Side-chain swaps in a minibinder against a Streptosporangiaceae helix-turn-helix protein

The target was a helix-turn-helix protein from Streptosporangiaceae.

Target sequence: MNVILRLRREQLDKYRTIAGVTTEQQLADRMGFHQGTMNKVLNGRHAPSARFIGALLQAFNGVPFDDLWEIVVQDASADVNAVANGAA

Starting minibinder: SDDPGVWTLEELEDLIRLAISYMRNSGAGEDEADELENLVKELASSEKNREEIMRKIARILKKLSKKFSEKGDRFKVLLELIKIIIKILEVILQ

Co-folded model of the target and the binder:
């Protein structure tokens, strides 16, 4: 199973501005995560955990997931376009 | 090669378990929570039937999504979590 969750950074920044959570440290504090973990998830270096997703929903009172995240299938078991994918 | 942001089956299982926890903490959908817990355990232990198990989970979650959308904003966070899980399952199953 190869699912990628890609953050819509522009949308998250909008909701952060409305809520007055303008630094990553403030967001990390509100969500109960270390700033380093927050940075890695927001920059796409780590996938969001279930706990991260739950905390985000609670921090912004159930903002619709589709507003903040795109869900993409990276690979089927027989992905014939794997040449480009394998270069990563 | 290393693909950042790739989600695992274990993360999907954890997300479903989070929804189960919200349901039990709110006293809503406890029979469905028991069903989902059994299916998640089965999903974690079965390589051959994963697609069928996921379809069963999706059917239960779609029923719950409709039920909770009719109950107002009290369940807004739970409803959105259920919608996330349904969307992920639909992507995997298509």
């Amino acid at each position: 199973m190869n699912v990628i969750l890609r953050l819509r950074r522009e949308q998250l920044d909008k909701y952060r501005t409305i809520a007055g959570v303008t630094t990553e440290q403030q967001l990390a504090d509100r969500m109960g995560f270390h700033q380093g973990t927050m940075n890695k998830v927001l920059n796409g270096r780590h996938a969001p955990s279930a706990r991260f997703i739950g905390a985000l929903l609670q921090a912004f009172n159930g903002v619709p997931f589709d507003d903040l995240w795109e869900i993409v299938v990276q690979d089927a078991s027989a992905d014939v376009n794997a040449v480009a994918n394998g270069a990563a | 090669s290393d693909d950042p942001g790739v989600w695992t089956l274990e993360e999907l299982e954890d997300l479903i378990r989070l929804a189960i926890s919200y349901m039990r903490n709110s006293g809503a959908g406890e029979d469905e929570a028991d069903e989902l817990e059994n299916l998640v355990k089965e999903l974690a232990s079965s390589e051959k039937n994963r697609e069928e198990i996921m379809r069963k989970i999706a059917r239960i979650l779609k029923k719950l999504s409709k039920k909770f959308s009719e109950k107002g904003d009290r369940f807004k966070v739970l409803l959105e979590l259920i919608k996330i899980i349904i969307k992920i399952l639909e992507v995997i199953l298509q």

All structures and changes in binding described here were predicted by computation, and none was measured.

1. E11M/L81N was predicted to diminish binding sharply relative to the starting design, which remained the running best. Binder E11 had rested against target S49 and hydrogen-bonded to the backbone of target A50, whereas methionine touched only target A47. Binder N81 gave up leucine's contact with target L57, plausibly because a polar amide suited that greasy surface poorly.

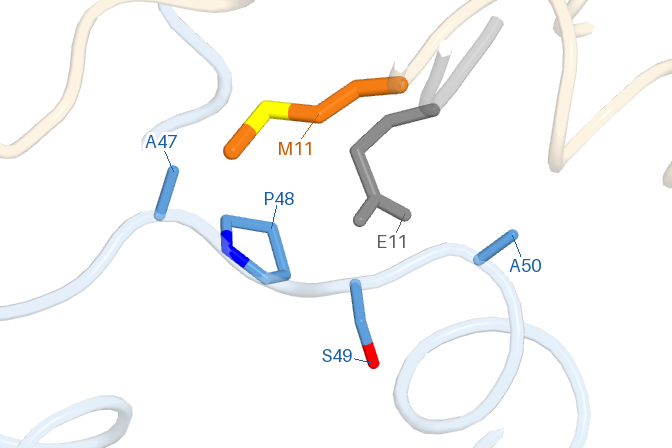
E11M beside target A47, P48, S49 and A50, with the old side chain gray, the new one orange and the target's residues blue. Dashes in these pictures mark polar contacts in a single prediction; the discussion ignores those that don't recur across predictions.

2. G5V/E11I was predicted to be neutral and was not kept. Valine at binder loop position 5 found no lasting contact. Binder I11 lay against target S49 and A50 without glutamate's hydrogen bond, suggesting that this bond was dispensable.

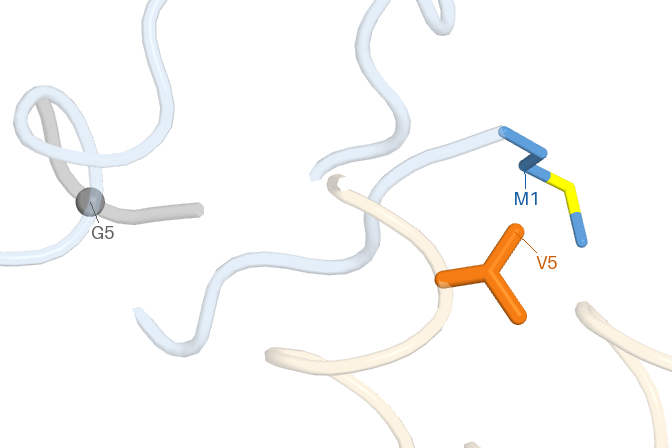
G5V with target M1, the old binder laid onto the new pose.

3. P4G/W7I was predicted to strengthen binding and became the running best. Binder G4 lost proline's contact with target R45. Binder I7 kept the backbone pairing with target V3 and the contact with target L5, but shed tryptophan's contacts with target P48 and I53. Next door, binder V6 picked up target I4. Perhaps the less bulky, more flexible loop settled better along the target's first strand.

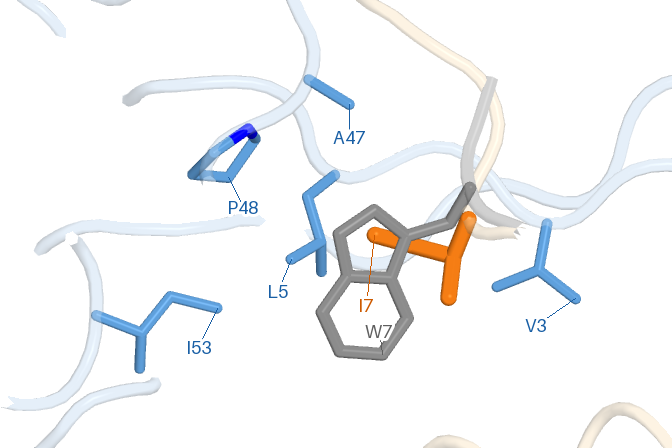
W7I with target V3, L5, A47, P48 and I53.

4. G5W/I92M was predicted to boost binding further, and both swaps were carried forward. Where glycine had only grazed the surface, binder W5 paired its backbone with target L5, lay against target L7, G44, H46, A47 and P48, and hydrogen-bonded to the H46 backbone. The broad indole ring seemed well suited to covering this loop. Binder M92 also settled onto target V3, so the gain may have been shared.

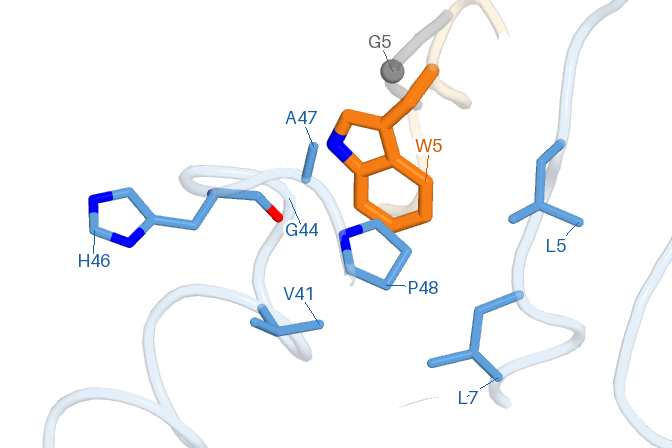
G5W with target L5, L7, V41, G44, H46, A47 and P48.

5. D14I/L15W/E80F was predicted to bind far more weakly than mutant 4 and was dropped. In the binder's first helix, I14 made no stable contact, and W15 met the same target A50 and I53 as leucine had. In helix 4, binder E80 had touched target L57 and P64 and hydrogen-bonded to the backbone of target F65. Phenylalanine could not form that bond and merely skimmed the region.

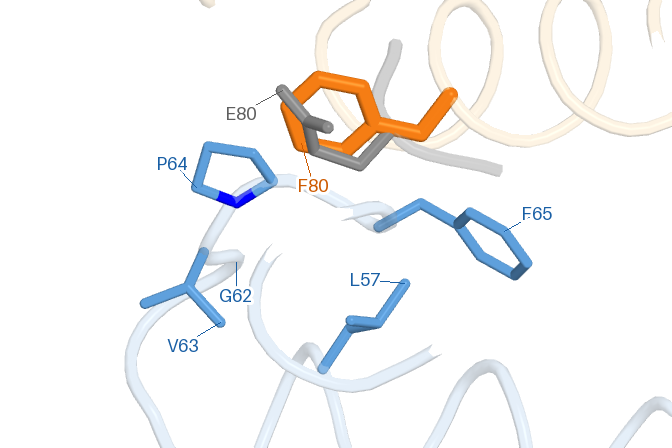
E80F with target L57, G62, V63, P64 and F65.

6. L18Q/E80N was predicted to be strongly deleterious, leaving mutant 4 in place. The binder shifted on the target: its Q18 largely lost leucine's contact with target A50, and its L15 came off target A50 and I53. Binder N80 ended up brushing target G54 and Q58, without the backbone bond. A polar residue at 18 may have unsettled the first helix, but the movement made the swaps hard to separate.

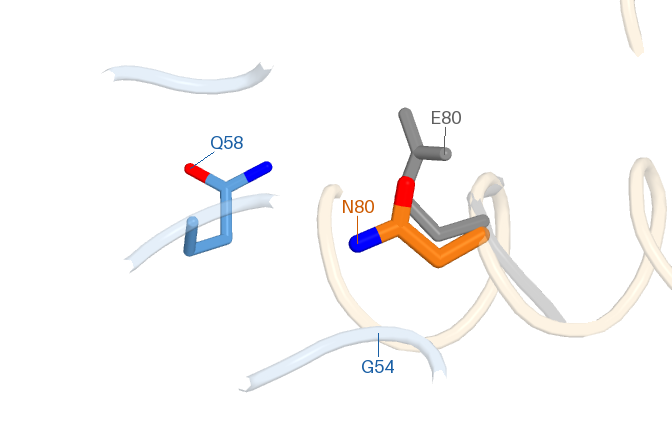
E80N with target G54 and Q58, the old binder laid onto the new pose.

7. R74K/L81T/V91T left predicted binding about the same and was not adopted. Binder position 74 had no persistent contact either way, and T81 grazed target L57 just as leucine had. Binder T91, similar in shape to valine, stayed on target V3 and traded target V73 for I71.

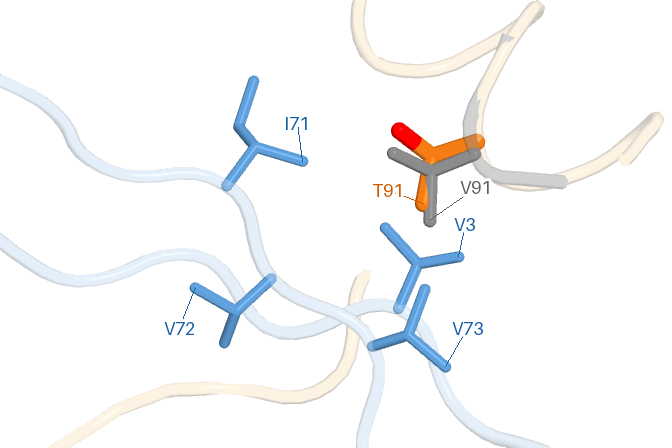
V91T with target V3, I71, V72 and V73.

8. W5F/L15I/E80P was predicted to weaken binding greatly and was set aside. Binder F5 kept the backbone pairing but no longer reached target L7 and, lacking the indole NH, lost the bond to target H46. Binder I15 let go of target I53. Binder P80 retained only target L57 and may also have strained its helix. Any of these could have contributed.

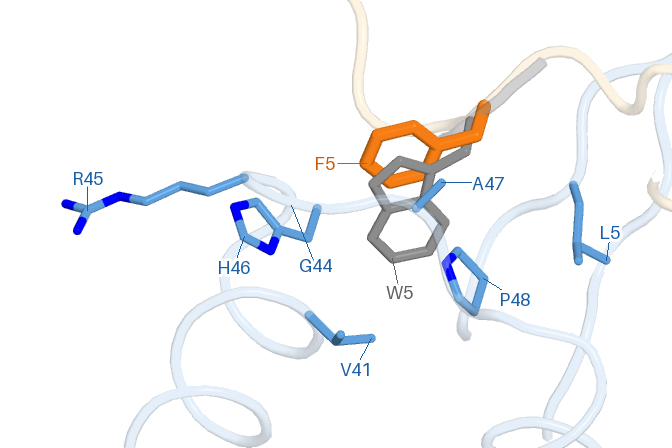
W5F with target L5, V41, G44, R45, H46, A47 and P48.

9. D2V/E80N/I84A was predicted to bind more weakly, so mutant 4 stood. Binder V2 gained contacts with target I4 and Q74, and binder N80 hydrogen-bonded to the backbone of target V63 instead of F65. Binder A84 still touched target F65 but lost target L57. Reduced hydrophobic burial at 84 was a plausible cost.

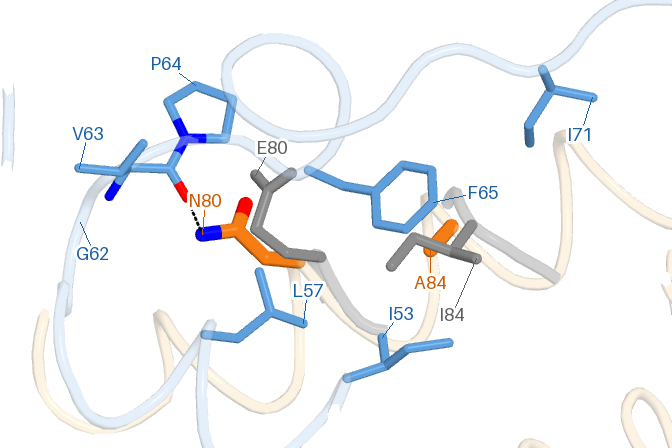
E80N and I84A with target I53, L57, V63, P64, F65 and I71.

10. W5L/I7W was predicted to diminish binding severely and was rejected. Binder W7 regained its old contacts with target P48 and I53, but binder L5 lost both hydrogen bonds and touched only target R45 and H46. The binder also changed position. Tryptophan at 7 was apparently no substitute for tryptophan at 5.

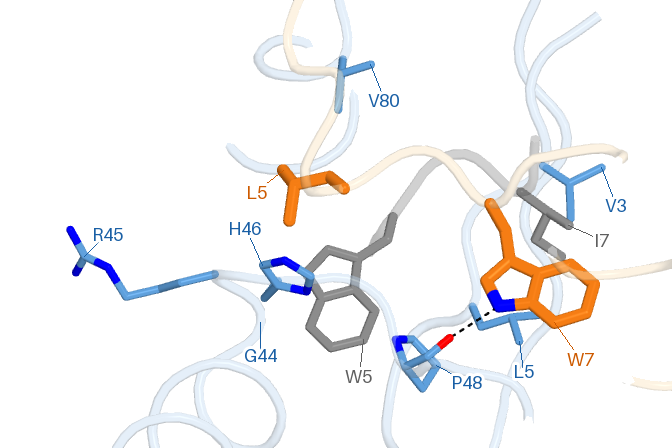
W5L and I7W with target V3, L5, G44, R45, H46 and P48.

11. L18V/K83L was predicted to be neutral, and the running best was unchanged. Binder V18 still met target A50, and binder L83 lay on target F65 as lysine had. A smaller nonpolar side chain seemed sufficient at 18, and the charge at 83 looked unnecessary.

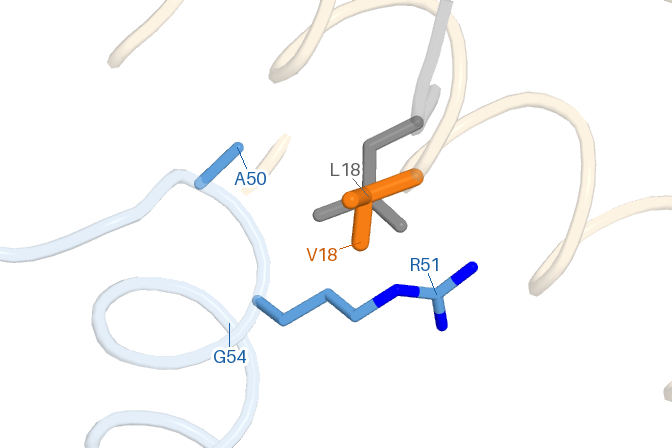
L18V with target A50, R51 and G54.

12. E11S/L81R was predicted to be highly deleterious and went no further. Binder S11 lost the bond to target A50, and R81 only brushed target A50 and G54. Binder L15 and V77 also lost contacts along that target helix. Since mutant 2 had tolerated losing the bond, the likelier problem was a long, charged arginine beside a largely nonpolar surface.

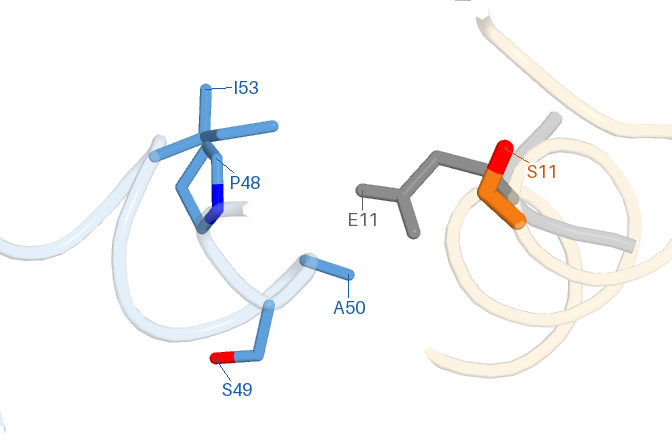
E11S with target P48, S49, A50 and I53.

13. K76N/V77I/I88F was predicted to bind much more weakly and was discarded. Binder N76 lost target G62, I77 kept valine's partners (target L57, Q58 and N61), and F88 added target V3 to its contact with target I71. Elsewhere, binder M92 lost target V3, binder K83 lost target F65, and binder W5 lost target L7. Crowding was possible, but the contacts did not clearly explain so large a drop.

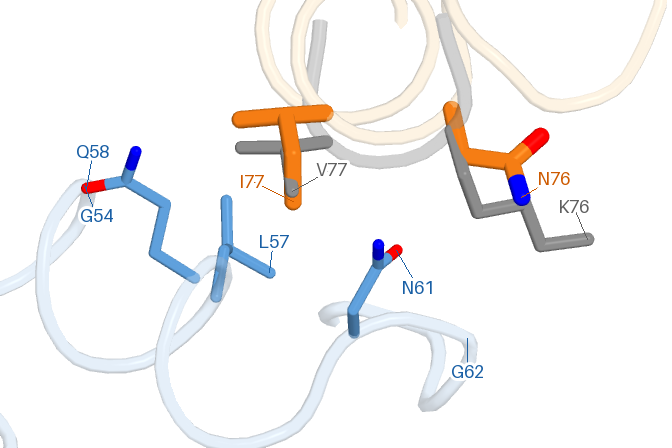
V77I and K76N with target G54, L57, Q58, N61 and G62.

14. L15F/L81Y/K87H was predicted to weaken binding markedly, so it was not kept. Binder F15 and H87 retained their predecessors' partners, target A50/I53 and I71 respectively, while binder Y81 pressed against target G54. Binder E80 lost target L57, and binder K83 lost target F65. The two larger rings may have propped the binder away from the target helix.

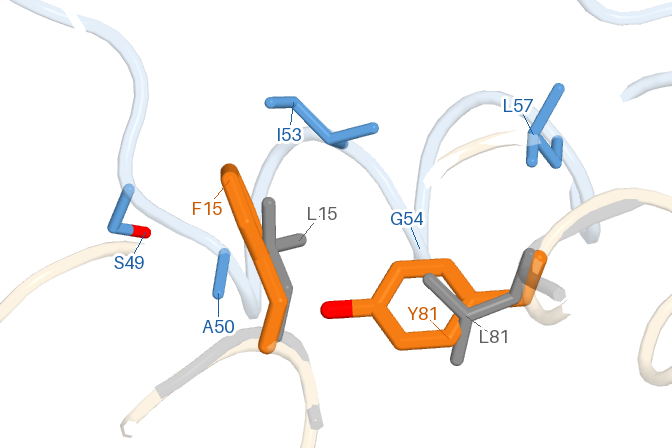
L15F and L81Y with target S49, A50, I53, G54 and L57.

15. E11D/E80N/I84M was predicted to be beneficial and replaced mutant 4 as the running best. Binder D11 gave up the bond to target A50, while binder N80 hydrogen-bonded to the backbones of both target V63 and F65. Binder M84 left target L57 and spread across target I53, F65, W69 and I71, a hydrophobic pocket that seemed to suit a long, flexible side chain. E80N had also appeared in mutants 6 and 9, both predicted to be deleterious, so any benefit from it probably depended on its neighbours.

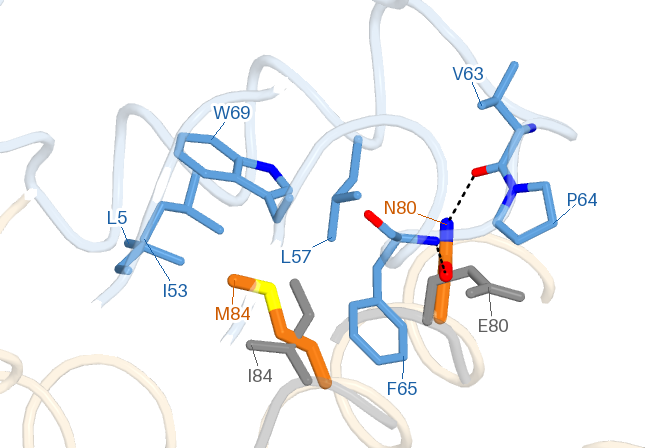
I84M and E80N with target L5, I53, L57, V63, P64, F65 and W69.

16. I7V/K83Q/Q94R was predicted to bind about as tightly as mutant 15 and was not carried forward. Binder V7 lost target I4 but preserved the backbone pairing with target V3 and the contact with target L5. Binder Q83 stayed on target F65, and binder position 94 remained peripheral.

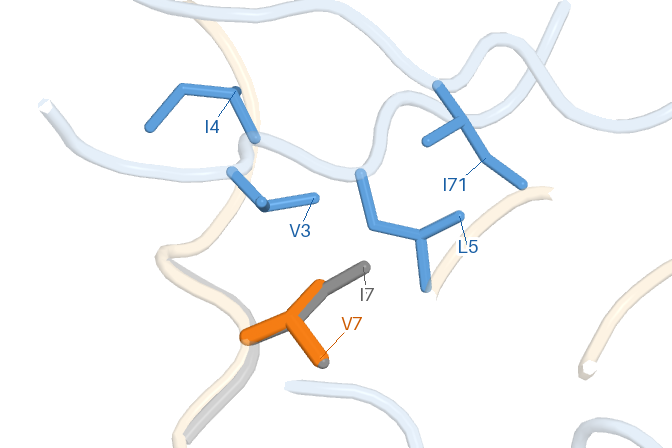
I7V with target V3, I4, L5 and I71.

17. Y22M/M84A was predicted to diminish binding substantially and was dropped. Binder Y22 had only skimmed target G54 and A55, and methionine made no lasting contact there. Binder A84 lost target I53, W69 and I71, keeping only F65, and nearby binder N80 lost its bond to target F65. As in mutant 9, alanine looked too small for this site.

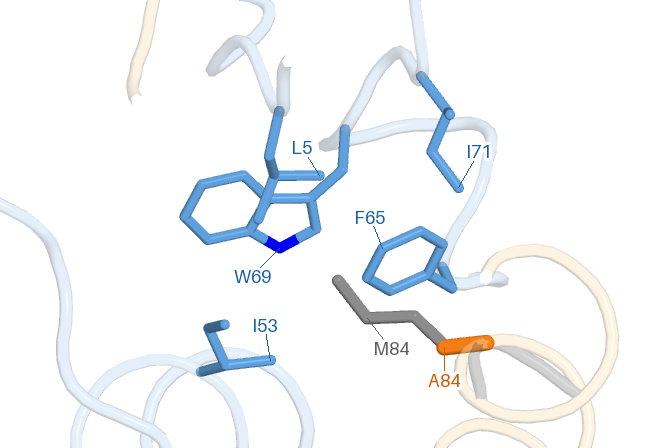
M84A with target L5, I53, F65, W69 and I71.

18. D3N/V91I was predicted to make no real difference to binding, so mutant 15 stayed. Binder position 3 hardly touched target R6 with either side chain. Binder I91 held target V3 and I71 but lost V73, and its extra carbon brought no evident advantage.

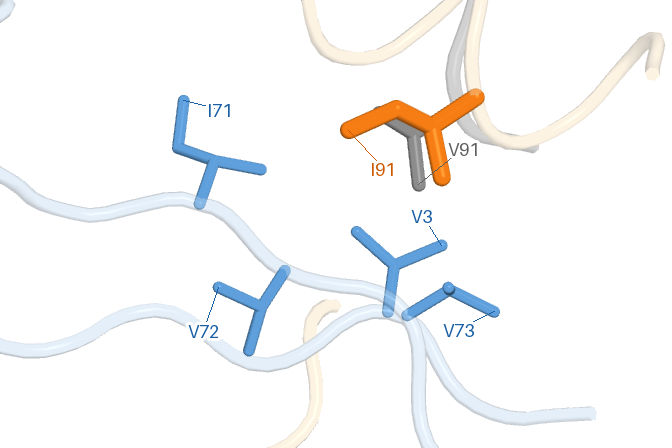
V91I with target V3, I71, V72 and V73.

19. D3N/Y22A/V91T was predicted to be neutral and was not adopted. Binder N3 touched target G44, binder T91 held target V3 and I71, and binder A22 made no stable contact. That the tyrosine could go at little predicted cost pointed to M84A as the main problem in mutant 17.

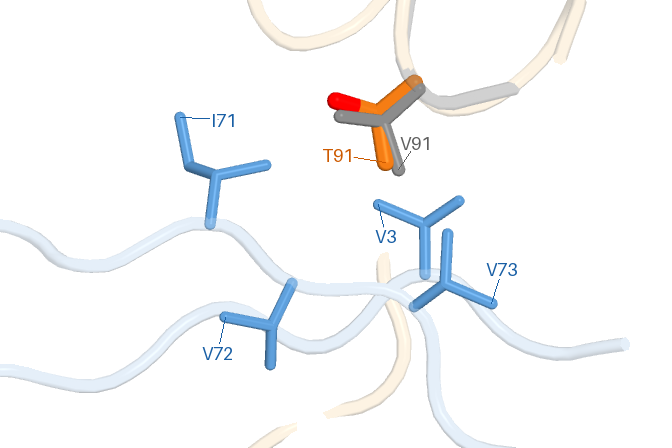
V91T with target V3, I71, V72 and V73.

The best design overall was mutant 15, which carried P4G/G5W/W7I/E11D/E80N/I84M/I92M. It had a confidently modelled interface and was predicted to bind far more tightly than the starting design.

Final sequence: SDDGWVITLEDLEDLIRLAISYMRNSGAGEDEADELENLVKELASSEKNREEIMRKIARILKKLSKKFSEKGDRFKVLLNLIKMIIKILEVMLQ

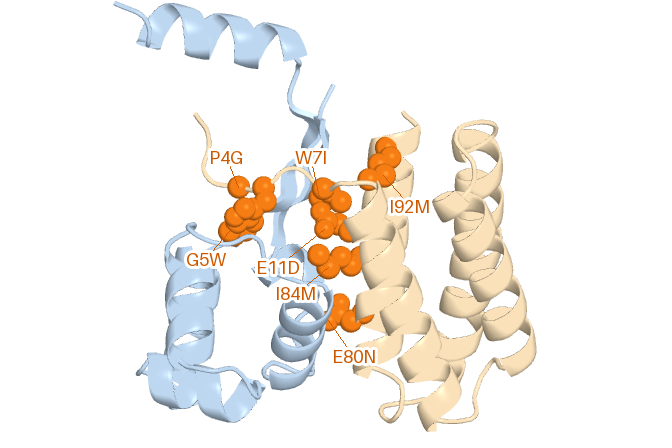
The final complex, with the target pale blue, the binder pale orange and the side chains that differ from the start as orange spheres.

For this target, the predictions favored a binder loop that paired its backbone with target V3 and L5. Binder position 5 was best as tryptophan, covering target H46 to P48, and position 7 did well as isoleucine or valine.

On binder helix 4, they favored methionine at 84, filling the pocket of target I53, F65, W69 and I71, alongside asparagine at 80, bonding to the backbone of target V63 and F65. Binder V77 met target Q58 and N61, while binder I88, V91 and M92 covered the strand surface around target V3 and I71. Against the target helix bearing A50, I53 and L57, modest side chains fared best: leucine at binder 15, leucine or valine at 18, and leucine or threonine at 81. Binder positions 22, 83 and 91 tolerated the replacements seen in the neutral mutants, and the hydrogen bond from 11 appeared optional.

The predictions argued against shrinking binder 84 to alanine, replacing W5, or placing phenylalanine or proline at 80. They also disfavored aromatics or isoleucine at 15, glutamine at 18, and asparagine, arginine or tyrosine at 81. Every mutant combined several swaps, so these preferences remained inferences from the combinations tried.